Substitutions in a minibinder against a bacterial methyltransferase domain

A phenylalanine near the C-terminal end of the target was the landmark of the site, with side chains from both ends of the binder gathered around it. The target was a bacterial methyltransferase domain-containing protein, and the binder a helical miniprotein of 64 residues. Every structure and every effect on binding described here was computed, not measured.

Target sequence: MPNNQQFKLKTKFIGTRDVHEYRQTIGTWVSELDTVLEIGCEWGTTTVQIAPACSRVVGTDVSANCIDRARREHPECEFAVLDAFDVRAAADLASELDIERFSKIYIDMSGLSGYRSLLDTISLLTMYATVLRPEAIVIKSASLKHFANLCQPWRGHDGVSIKSRRQPAGD

Starting binder: MERIDLEEFFESPEFKRFVVRNAELLRRNDPRYASLDPKLALEKVNEEDKAFVRQIVESLRDDD

The two are predicted to dock like this:
């Protein structure tokens, strides 16, 4: 595959199906030296949980009302209004806050569903990985996780049930 | 459960439109792509998007 090696992103991608799995990744993927950007923070509940695990976290959401509430409820944390699809604005935010780079990015965007939302999610991941170059991105997306699992190599037997029986080698 | 063949997915109209949109977005936002001939940029982004989708899928699927 001539082009795959030349275009491989160094960012590690971690997919999660729900907010419980998403928050569980903090213990594994966030460390004391990380500067973390959270996209889709709503009222900051996850942002507050990230904060003690890292050097710095910034929670963002496109809704100014969510950010206003997050700031009131969690005055000790940093929040900013950000449109996730404005990747240049995210880079500008780092510069405005005197952050050299975000080493980890957490993405929890409600409403990413359906096939077209799936491709928008993939576009978001590739743009953030390309422009901001974090070490890892953790994303909450049941549909992307499901898509990825549907792409697994075929492991079933010809003409035989896959999940309710043994999965013999075959077609 | 219905499998997805990524090579067939890459031939889908949906993926091809996705490539066009990404190429336009990159030409607007990334100097590395702004200077390329549009046809060349489209070909480059097509191969990059395939590679990125494969990488994302491999990273996200459950281990067996």
């Amino acid at each position: 595959m001539p082009n795959n090696q030349q275009f491989k992103l160094k960012t590690k991608f971690i997919g999660t199906r729900d907010v419980h799995e998403y928050r569980q990744t903090i213990g594994t993927w966030v460390s004391e030296l990380d500067t973390v950007l959270e996209i889709g923070c709503e009222w900051g509940t996850t942002t507050v949980q990230i904060a003690p695990a890292c050097s710095r976290v910034v929670g963002t959401d496109v809704s100014a009302n969510c950010i206003d509430r997050a700031r009131r409820e969690h005055p000790e944390c940093e929040f900013a209004v950000l449109d996730a699809f404005d990747v240049r604005a995210a880079a500008d935010l780092a510069s405005e806050l005197d952050i050299e780079r975000f080493s980890k990015i957490y993405i929890d965007m409600s409403g990413l569903s359906g096939y077209r939302s799936l491709l928008d999610t993939i576009s978001l991941l590739t743009m953030y990985a390309t422009v901001l170059r974090p070490e890892a991105i953790v994303i909450k997306s049941a549909s992307l996780k499901h898509f990825a699992n549907l792409c697994q190599p075929w492991r079933g037997h010809d003409g035989v049930s896959i999940k309710s029986r043994r999965q013999p080698a075959g077609d | 459960m219905e499998r997805i063949d990524l090579e067939e997915f890459f031939e889908s109209p949906e993926f091809k439109r996705f490539v066009v949109r990404n190429a336009e977005l990159l030409r607007r936002n990334d100097p590395r792509y702004a200077s390329l001939d549009p046809k060349l940029a489209l070909e480059k982004v097509n191969e990059e998007d395939k590679a990125f989708v494969r990488q994302i899928v491999e990273s996200l699927r459950d281990d067996d």

That landmark, target Phe147, met the binder's Ile4, Phe9 and Val57. The binder's second helix lay along the target helix bearing Leu119 to Met127, while its fourth reached target Phe7, Leu9 and Phe13. Each trial made two substitutions in the best design so far, initially the starting binder, and only improvements were carried forward.

Trial 1 changed leucine 6 to tryptophan and phenylalanine 52 to isoleucine. The leucine had touched target Cys151, and the phenylalanine target Phe7, Leu9 and Thr126. Predicted affinity decreased sharply. Trp6 added contacts with target Gln152 and Trp154, but Ile52 lost Phe7, and binder Asn22 lost its hydrogen bond to target Ser123. The new shapes may have shifted the binder enough to outweigh any local gain.

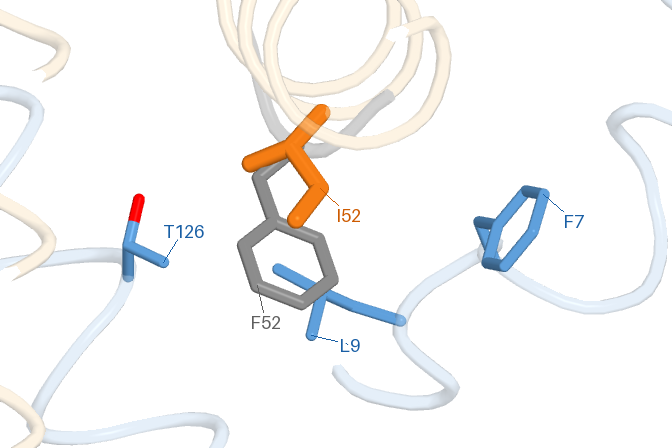
Phenylalanine 52 to isoleucine, with the old side chain gray, the new one orange, and target Phe7, Leu9 and Thr126 blue. In every panel, a dashed line is a polar contact in that particular model; only those that persist from model to model count as bonds in the text.

Trial 2 paired leucine 6 to valine with phenylalanine 18 to valine. Leu6 had rested against target Cys151, and Phe18 against target Leu119, Ile122 and Ser123. The result was a large decrease in predicted affinity. Val6 made no lasting contact, and Val18 reached only Leu119. Valine was probably too short to cover the helical surface that the ring had spanned.

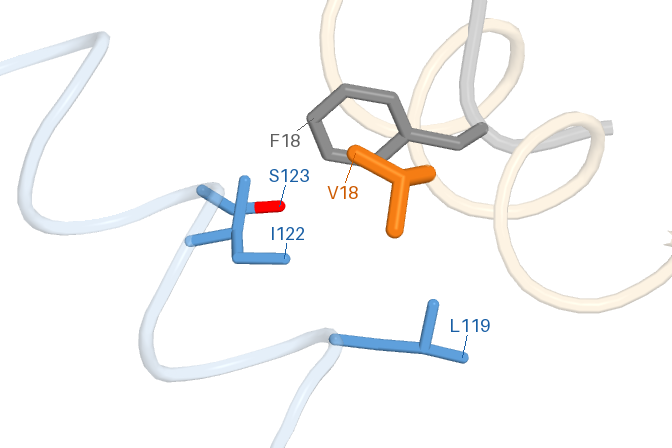
Phenylalanine 18 to valine beside target Leu119, Ile122 and Ser123.

In trial 3, the substitutions were asparagine 22 to tyrosine and lysine 44 to isoleucine. Asn22 had hydrogen-bonded to target Ser123, while Lys44 only grazed target Phe7. Predicted affinity decreased. Ile44 had no stable partner, and Tyr22 lay against target Thr126 and Met127, bonding to Thr130. These contacts farther along the helix may have been a poor exchange for the bond to Ser123.

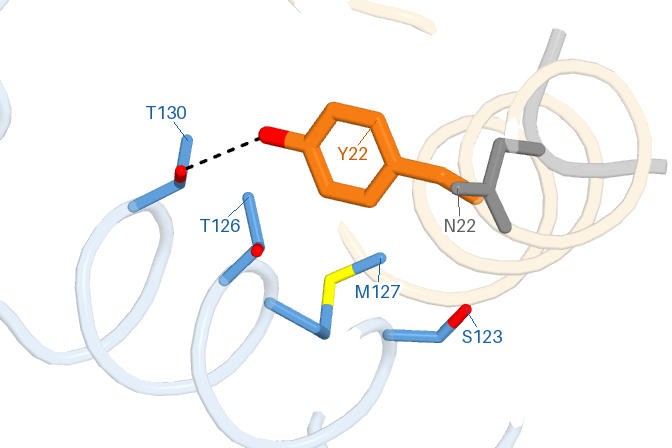
Asparagine 22 to tyrosine with target Ser123, Thr126, Met127 and Thr130.

Trial 4 changed arginine 32 to glutamate and aspartate 62 to histidine. Arg32 had brushed target Thr130, whereas Asp62 formed salt bridges with target Arg17 and Lys145 and hydrogen bonds with Asn149. Predicted affinity fell steeply. Glu32 found no steady contact, and His62 kept only a backbone hydrogen bond to Asn149. Removing the negative charge from between two basic residues was the likeliest cause.

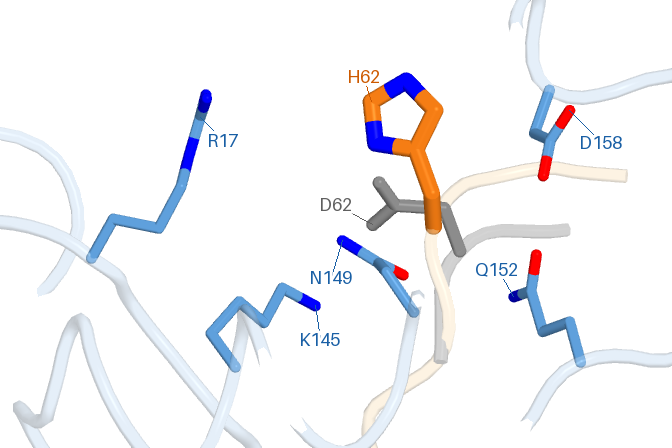
Aspartate 62 to histidine near target Arg17, Lys145 and Asn149.

Trial 5 combined isoleucine 4 to glutamine with glutamine 55 to phenylalanine. Ile4 had nestled among target Phe147, Leu150 and Cys151, and Gln55 had touched target Leu9 and hydrogen-bonded to its backbone. Predicted affinity decreased greatly, and the binder could not be placed reliably. Putting an amide in a hydrophobic patch and removing one from a backbone partner could each have been costly.

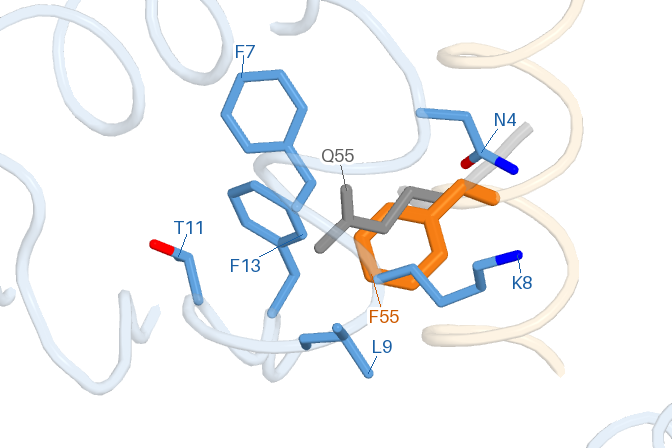
Glutamine 55 to phenylalanine near target Phe7, Lys8, Leu9 and Phe13.

Trial 6 changed serine 12 to threonine and phenylalanine 52 to glutamine. Ser12 had no regular partner, while Phe52 lay against target Phe7, Leu9 and Thr126. Predicted affinity increased, and both substitutions entered the best design so far. Thr12 stayed off the interface, but Gln52 retained Leu9 and hydrogen-bonded to the backbone of Phe7. An accessible backbone group may explain why a polar side chain suited this apparently hydrophobic spot, although the substitution was not tested alone.

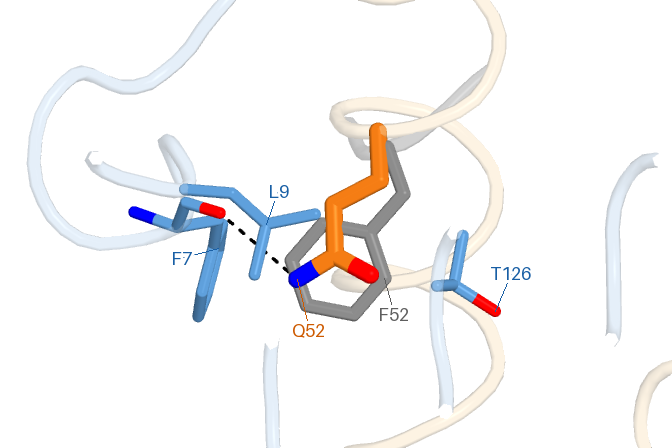
Phenylalanine 52 to glutamine beside target Phe7, Leu9 and Thr126.

Trial 7 introduced arginine 21 to tyrosine and glutamate 48 to aspartate. Arg21 had formed a salt bridge with target Asp120, and Glu48 had leaned on target Phe7. This pair lowered predicted affinity. Asp48 still met Phe7, while Tyr21 merely skimmed target Phe85 and Ser123. The salt bridge was gone, but that did not establish it as the cause, since a poorly suited ring or aspartate's weaker preference for helices could also have mattered.

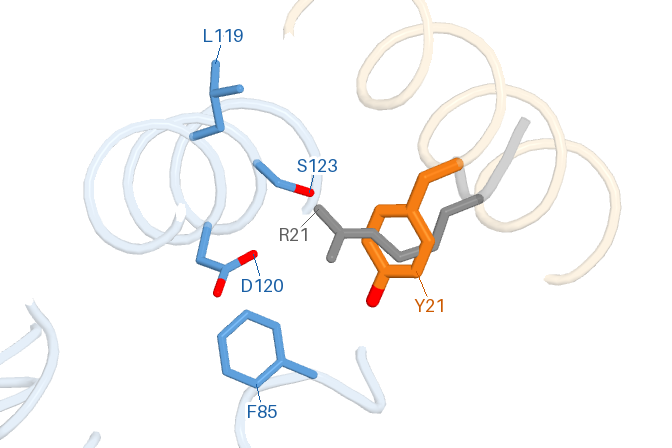
Arginine 21 to tyrosine with target Phe85, Leu119, Asp120 and Ser123.

Trial 8 changed leucine 25 to phenylalanine and serine 59 to glycine, at positions touching target Met127 and Phe13, respectively. A decrease in predicted affinity followed. Phe25 kept Met127, Gly59 scarcely reached Phe13, and binder Leu26 lost target Thr130. The larger ring may have displaced its neighbor, or glycine may have loosened the fourth helix.

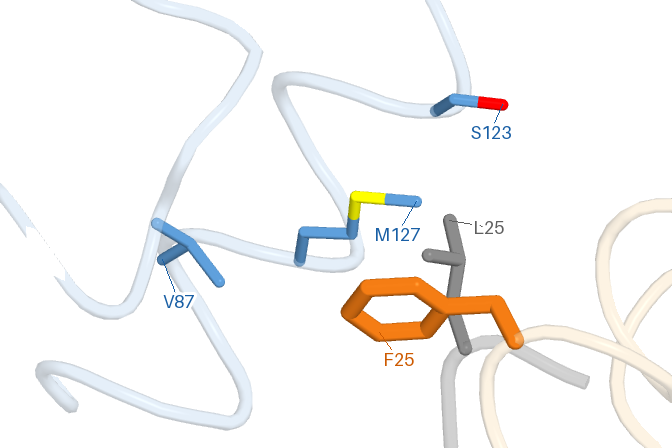
Leucine 25 to phenylalanine near target Val87, Ser123 and Met127.

Trial 9 paired leucine 6 to proline with glutamate 47 to lysine. In the best design so far, Leu6 touched target Phe147 and Cys151, and Glu47 touched target Phe7. Predicted affinity was essentially unchanged, so neither was kept. Lys47 still met Phe7, while Pro6 and binder Phe10 contacted target Trp154, and binder Ile4 gained a backbone hydrogen bond to target Gln152. These gains plausibly offset the lost leucine contacts.

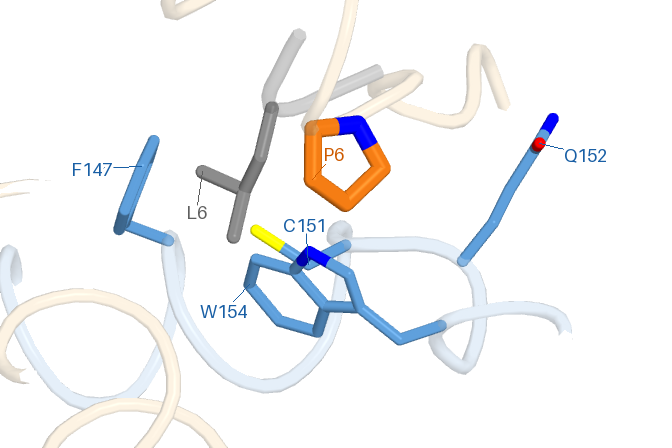
Leucine 6 to proline with target Phe147, Cys151, Gln152 and Trp154.

Trial 10 changed glutamine 52 to glutamate and arginine 61 to glutamine. Gln52 had engaged target Leu9 and the Phe7 backbone, and Arg61 had lain along target Ala148, Asn149 and Gln152. Predicted affinity held about level. Glu52 lost the hydrogen bond but touched target Leu9 and Thr126, while Gln61 bonded to the target backbone at Ala148 and Cys151. Either the bond to Phe7 was dispensable, or the new contacts compensated for it.

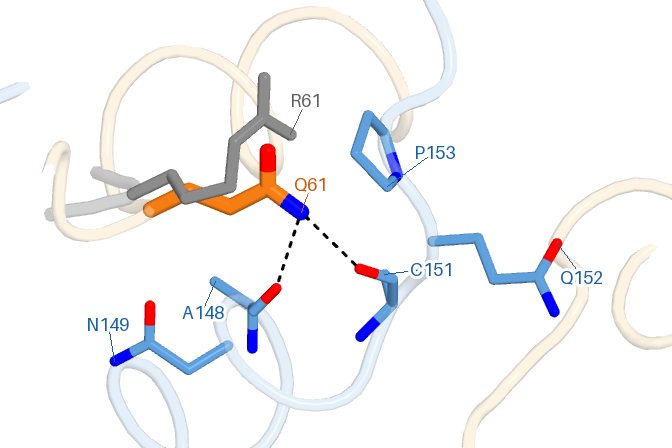
Arginine 61 to glutamine beside target Ala148, Asn149, Cys151 and Gln152.

Trial 11 brought together phenylalanine 18 to proline and arginine 32 to tyrosine. Phe18 had covered target Leu119, Ile122 and Ser123, and Arg32 had sat near the like charge of target Arg133. Predicted affinity dropped sharply, and no dependable arrangement of the complex emerged. Proline removed the ring and probably disrupted the second helix, overwhelming any relief of charge repulsion.

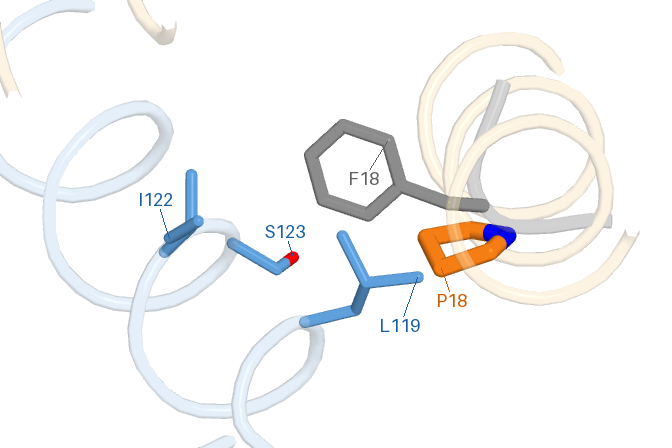
Phenylalanine 18 to proline, laid onto the earlier design's pose, with target Leu119, Ile122 and Ser123.

Trial 12 changed aspartate 30 to asparagine and glutamine 52 to leucine. Asp30 had only glancing contact with target Thr130, while Gln52 met target Leu9 and the Phe7 backbone. Predicted affinity decreased. Asn30 had no lasting partner, and Leu52 touched target Phe7, Leu9 and Thr126 without a hydrogen bond, much as the original phenylalanine had. This again suggested a preference for a polar residue at position 52.

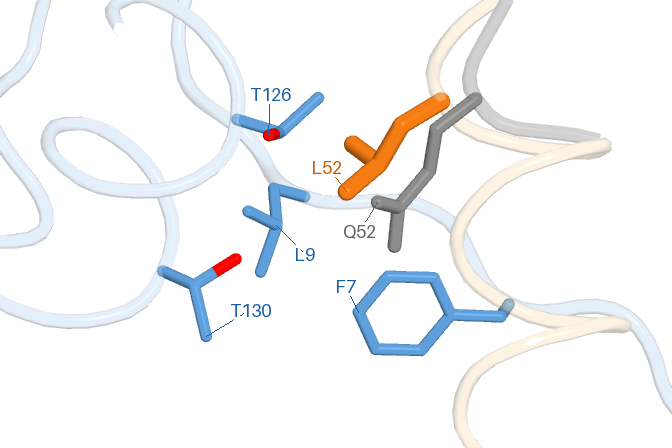
Glutamine 52 to leucine near target Phe7, Leu9, Thr126 and Thr130.

In trial 13, arginine 21 to glutamine accompanied valine 57 to isoleucine. Arg21 had paired with target Asp120, and Val57 had fitted against target Phe147, Ala148 and Cys151. The variant showed a decrease in predicted affinity. Gln21 made no stable contact, Ile57 kept the valine's partners, and binder Leu60 no longer rested on target Lys145. The extra methyl group may have crowded a snug site, although position 21 could also have contributed.

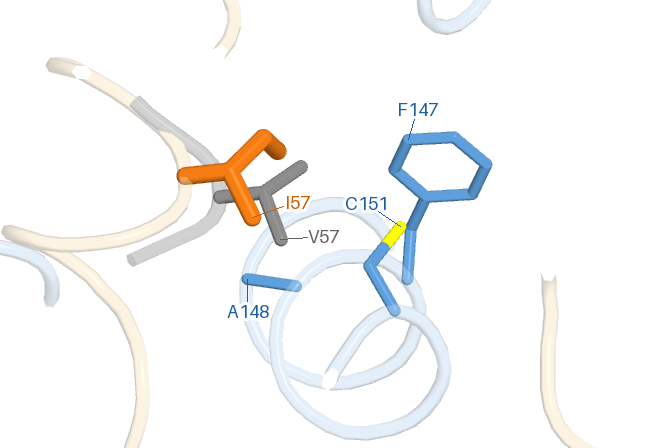
Valine 57 to isoleucine against target Phe147, Ala148 and Cys151.

Trial 14 changed arginine 21 to methionine and arginine 28 to methionine. The former had bridged to target Asp120, and the latter had made a backbone hydrogen bond to target Arg88. Predicted affinity hardly moved. Met21 only brushed target Asp120 and Ser123, and Met28 had no steady contact. The salt bridge therefore seemed dispensable, making its loss alone a weak explanation for trials 7 and 13.

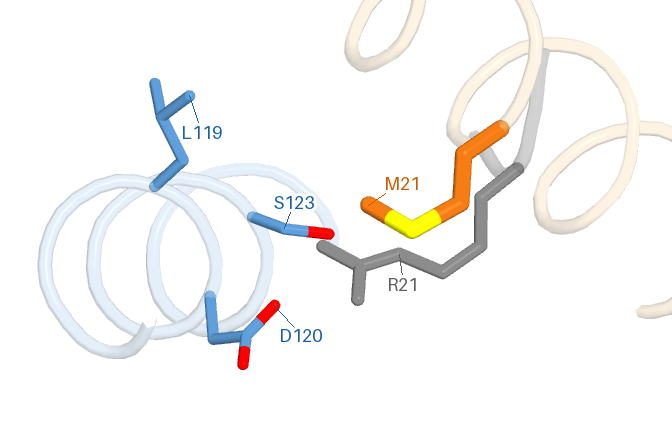
Arginine 21 to methionine beside target Leu119, Asp120 and Ser123.

Trial 15 combined glutamate 48 to tryptophan with glutamate 58 to tyrosine. Glu48 had touched target Phe7, while Glu58 had no consistent partner. There was no appreciable change in predicted affinity. Trp48 reached target Pro2 as well as Phe7, and Tyr58 met target Pro153, but binder Gln52 lost its hydrogen bond and other packing slipped. The added aromatic surface apparently did no more than balance these losses.

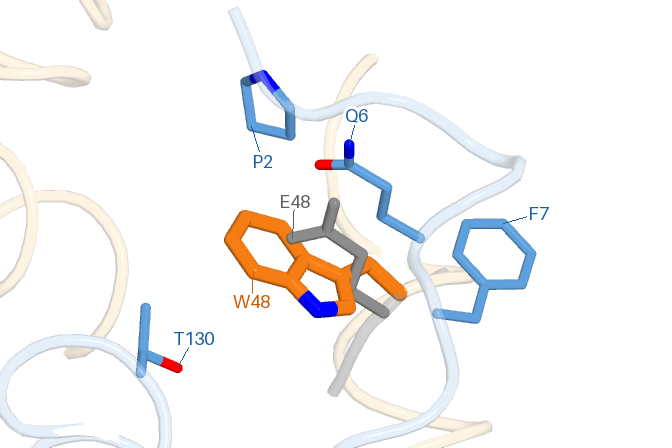
Glutamate 48 to tryptophan with target Pro2, Gln6, Phe7 and Thr130.

Trial 16 changed asparagine 22 to serine and arginine 54 to aspartate. Asn22 had bonded to target Ser123 and touched Met127, whereas Arg54 made no steady contact. Predicted affinity decreased greatly, with the binder's position left uncertain. No contacts could explain the result, but serine may have been too short to reach across, or aspartate may have destabilized the fourth helix.

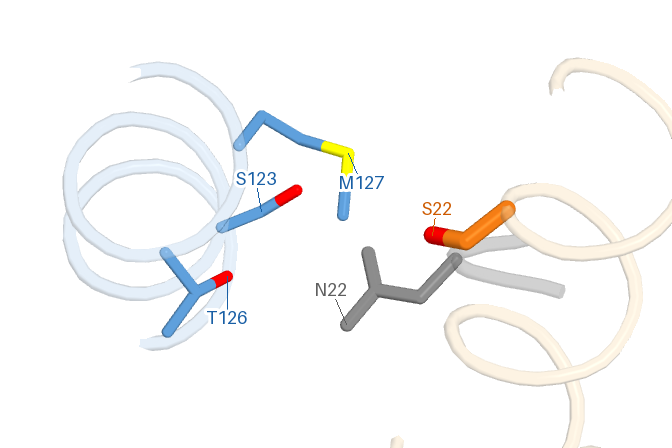
Asparagine 22 to serine, laid onto the earlier design's pose, with target Ser123, Thr126 and Met127.

Trial 17 paired methionine 1 to glycine with arginine 61 to glutamine. Met1 had no persistent contact in the best design so far, and Arg61 lay along target Ala148, Asn149 and Gln152. Predicted affinity stayed much the same. Gly1 remained free, and Gln61 again bonded to the target backbone at Ala148 and Cys151. Together with trial 10, this suggested that glutamine and arginine served about equally well here.

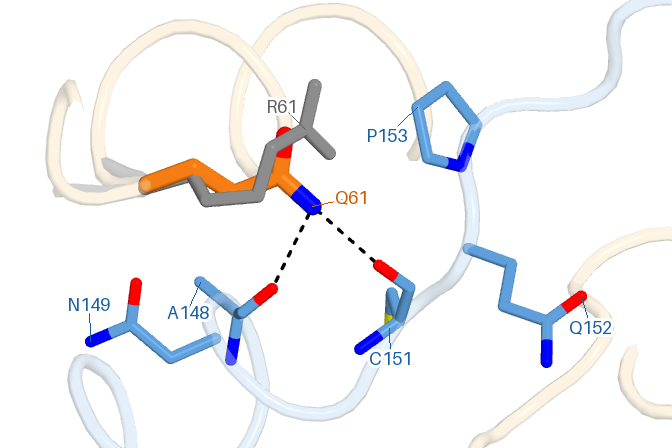
Arginine 61 to glutamine with target Ala148, Asn149, Cys151, Gln152 and Pro153.

Trial 18 changed asparagine 22 to glutamine and serine 35 to arginine. Asn22 had engaged target Ser123 and Met127, while Ser35 had no stable partner. Predicted affinity increased, making this the best design so far. Arg35 stayed off the interface, but Gln22 hydrogen-bonded to both target Ser123 and Thr126. Binder Val53 also met target Ile122, and binder Ile4 gained a backbone bond to target Gln152. An extra methylene probably let the amide span two hydroxyls a helical turn apart, though an indirect effect of Arg35 was not excluded.

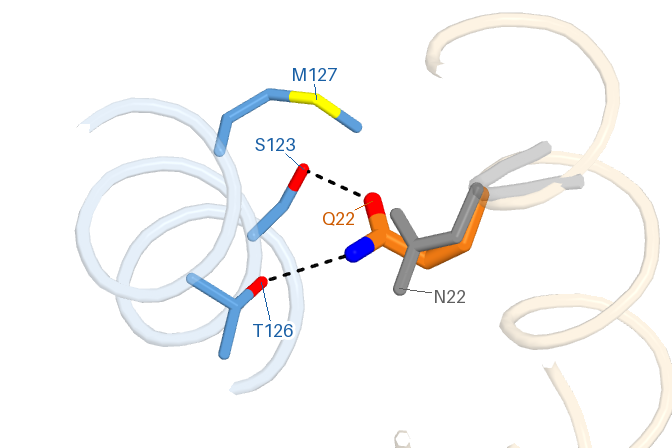
Asparagine 22 to glutamine beside target Ser123, Thr126 and Met127.

Trial 19 introduced valine 57 to tyrosine and aspartate 62 to asparagine. Val57 had sat against target Phe147, Ala148 and Cys151, and Asp62 had engaged target Arg17, Lys145 and Asn149. Predicted affinity fell steeply, and the binder adopted a different pose. Tyr57 now touched target Arg133, and Asn62 had no lasting contact. The ring was probably too large for the valine's site, and the neutral amide could not replace the salt bridges.

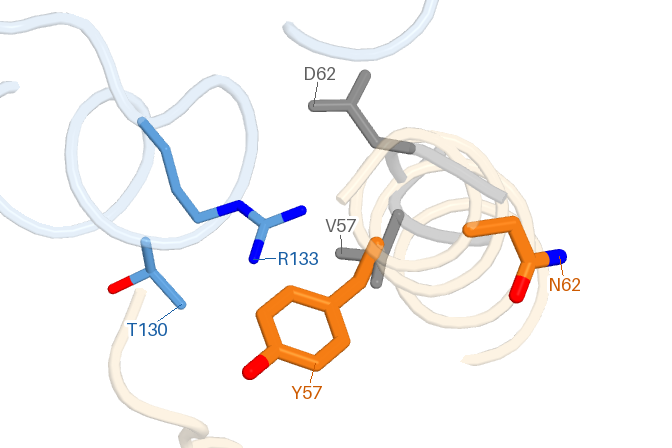
Valine 57 to tyrosine and aspartate 62 to asparagine, with the old binder laid onto the new pose, near target Thr130 and Arg133.

The best design overall came from trial 18, with a large increase in predicted affinity over the start and a confidently modelled interface. It carried serine 12 to threonine, asparagine 22 to glutamine, serine 35 to arginine and phenylalanine 52 to glutamine.

Final binder: MERIDLEEFFETPEFKRFVVRQAELLRRNDPRYARLDPKLALEKVNEEDKAQVRQIVESLRDDD

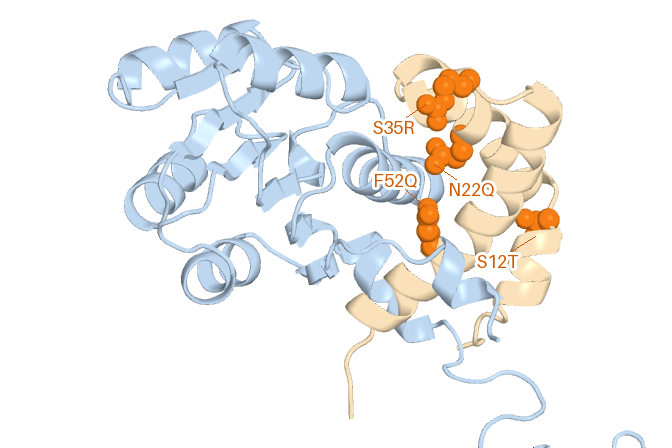
The whole final complex, with the target pale blue, the binder pale orange, and side chains that differ from the start as orange spheres.

Because substitutions came in pairs, the preferences of single positions remained inferences. The predictions favored hydrophobic binder residues of well-matched size: Ile4 and a compact Val57 around target Phe147 and Cys151, and the Phe18 ring over target Leu119 and Ile122. Binder Ile56 and Leu60 covered target Phe13 but were never varied. Around this packing, the predictions favored glutamine at binder position 22 for target Ser123 and Thr126, glutamine or perhaps glutamate at 52 beside target Leu9, and the negative charge of Asp62 for target Arg17 and Lys145.

Binder positions 1, 28, 47, 58 and 61 accepted the replacements tried without a predicted gain. The predictions disfavored designs that removed the ring at 18, enlarged 57, neutralized 62, placed serine or tyrosine at 22, made 4 polar, made 52 or 55 hydrophobic, or put proline or glycine into the second or fourth helix.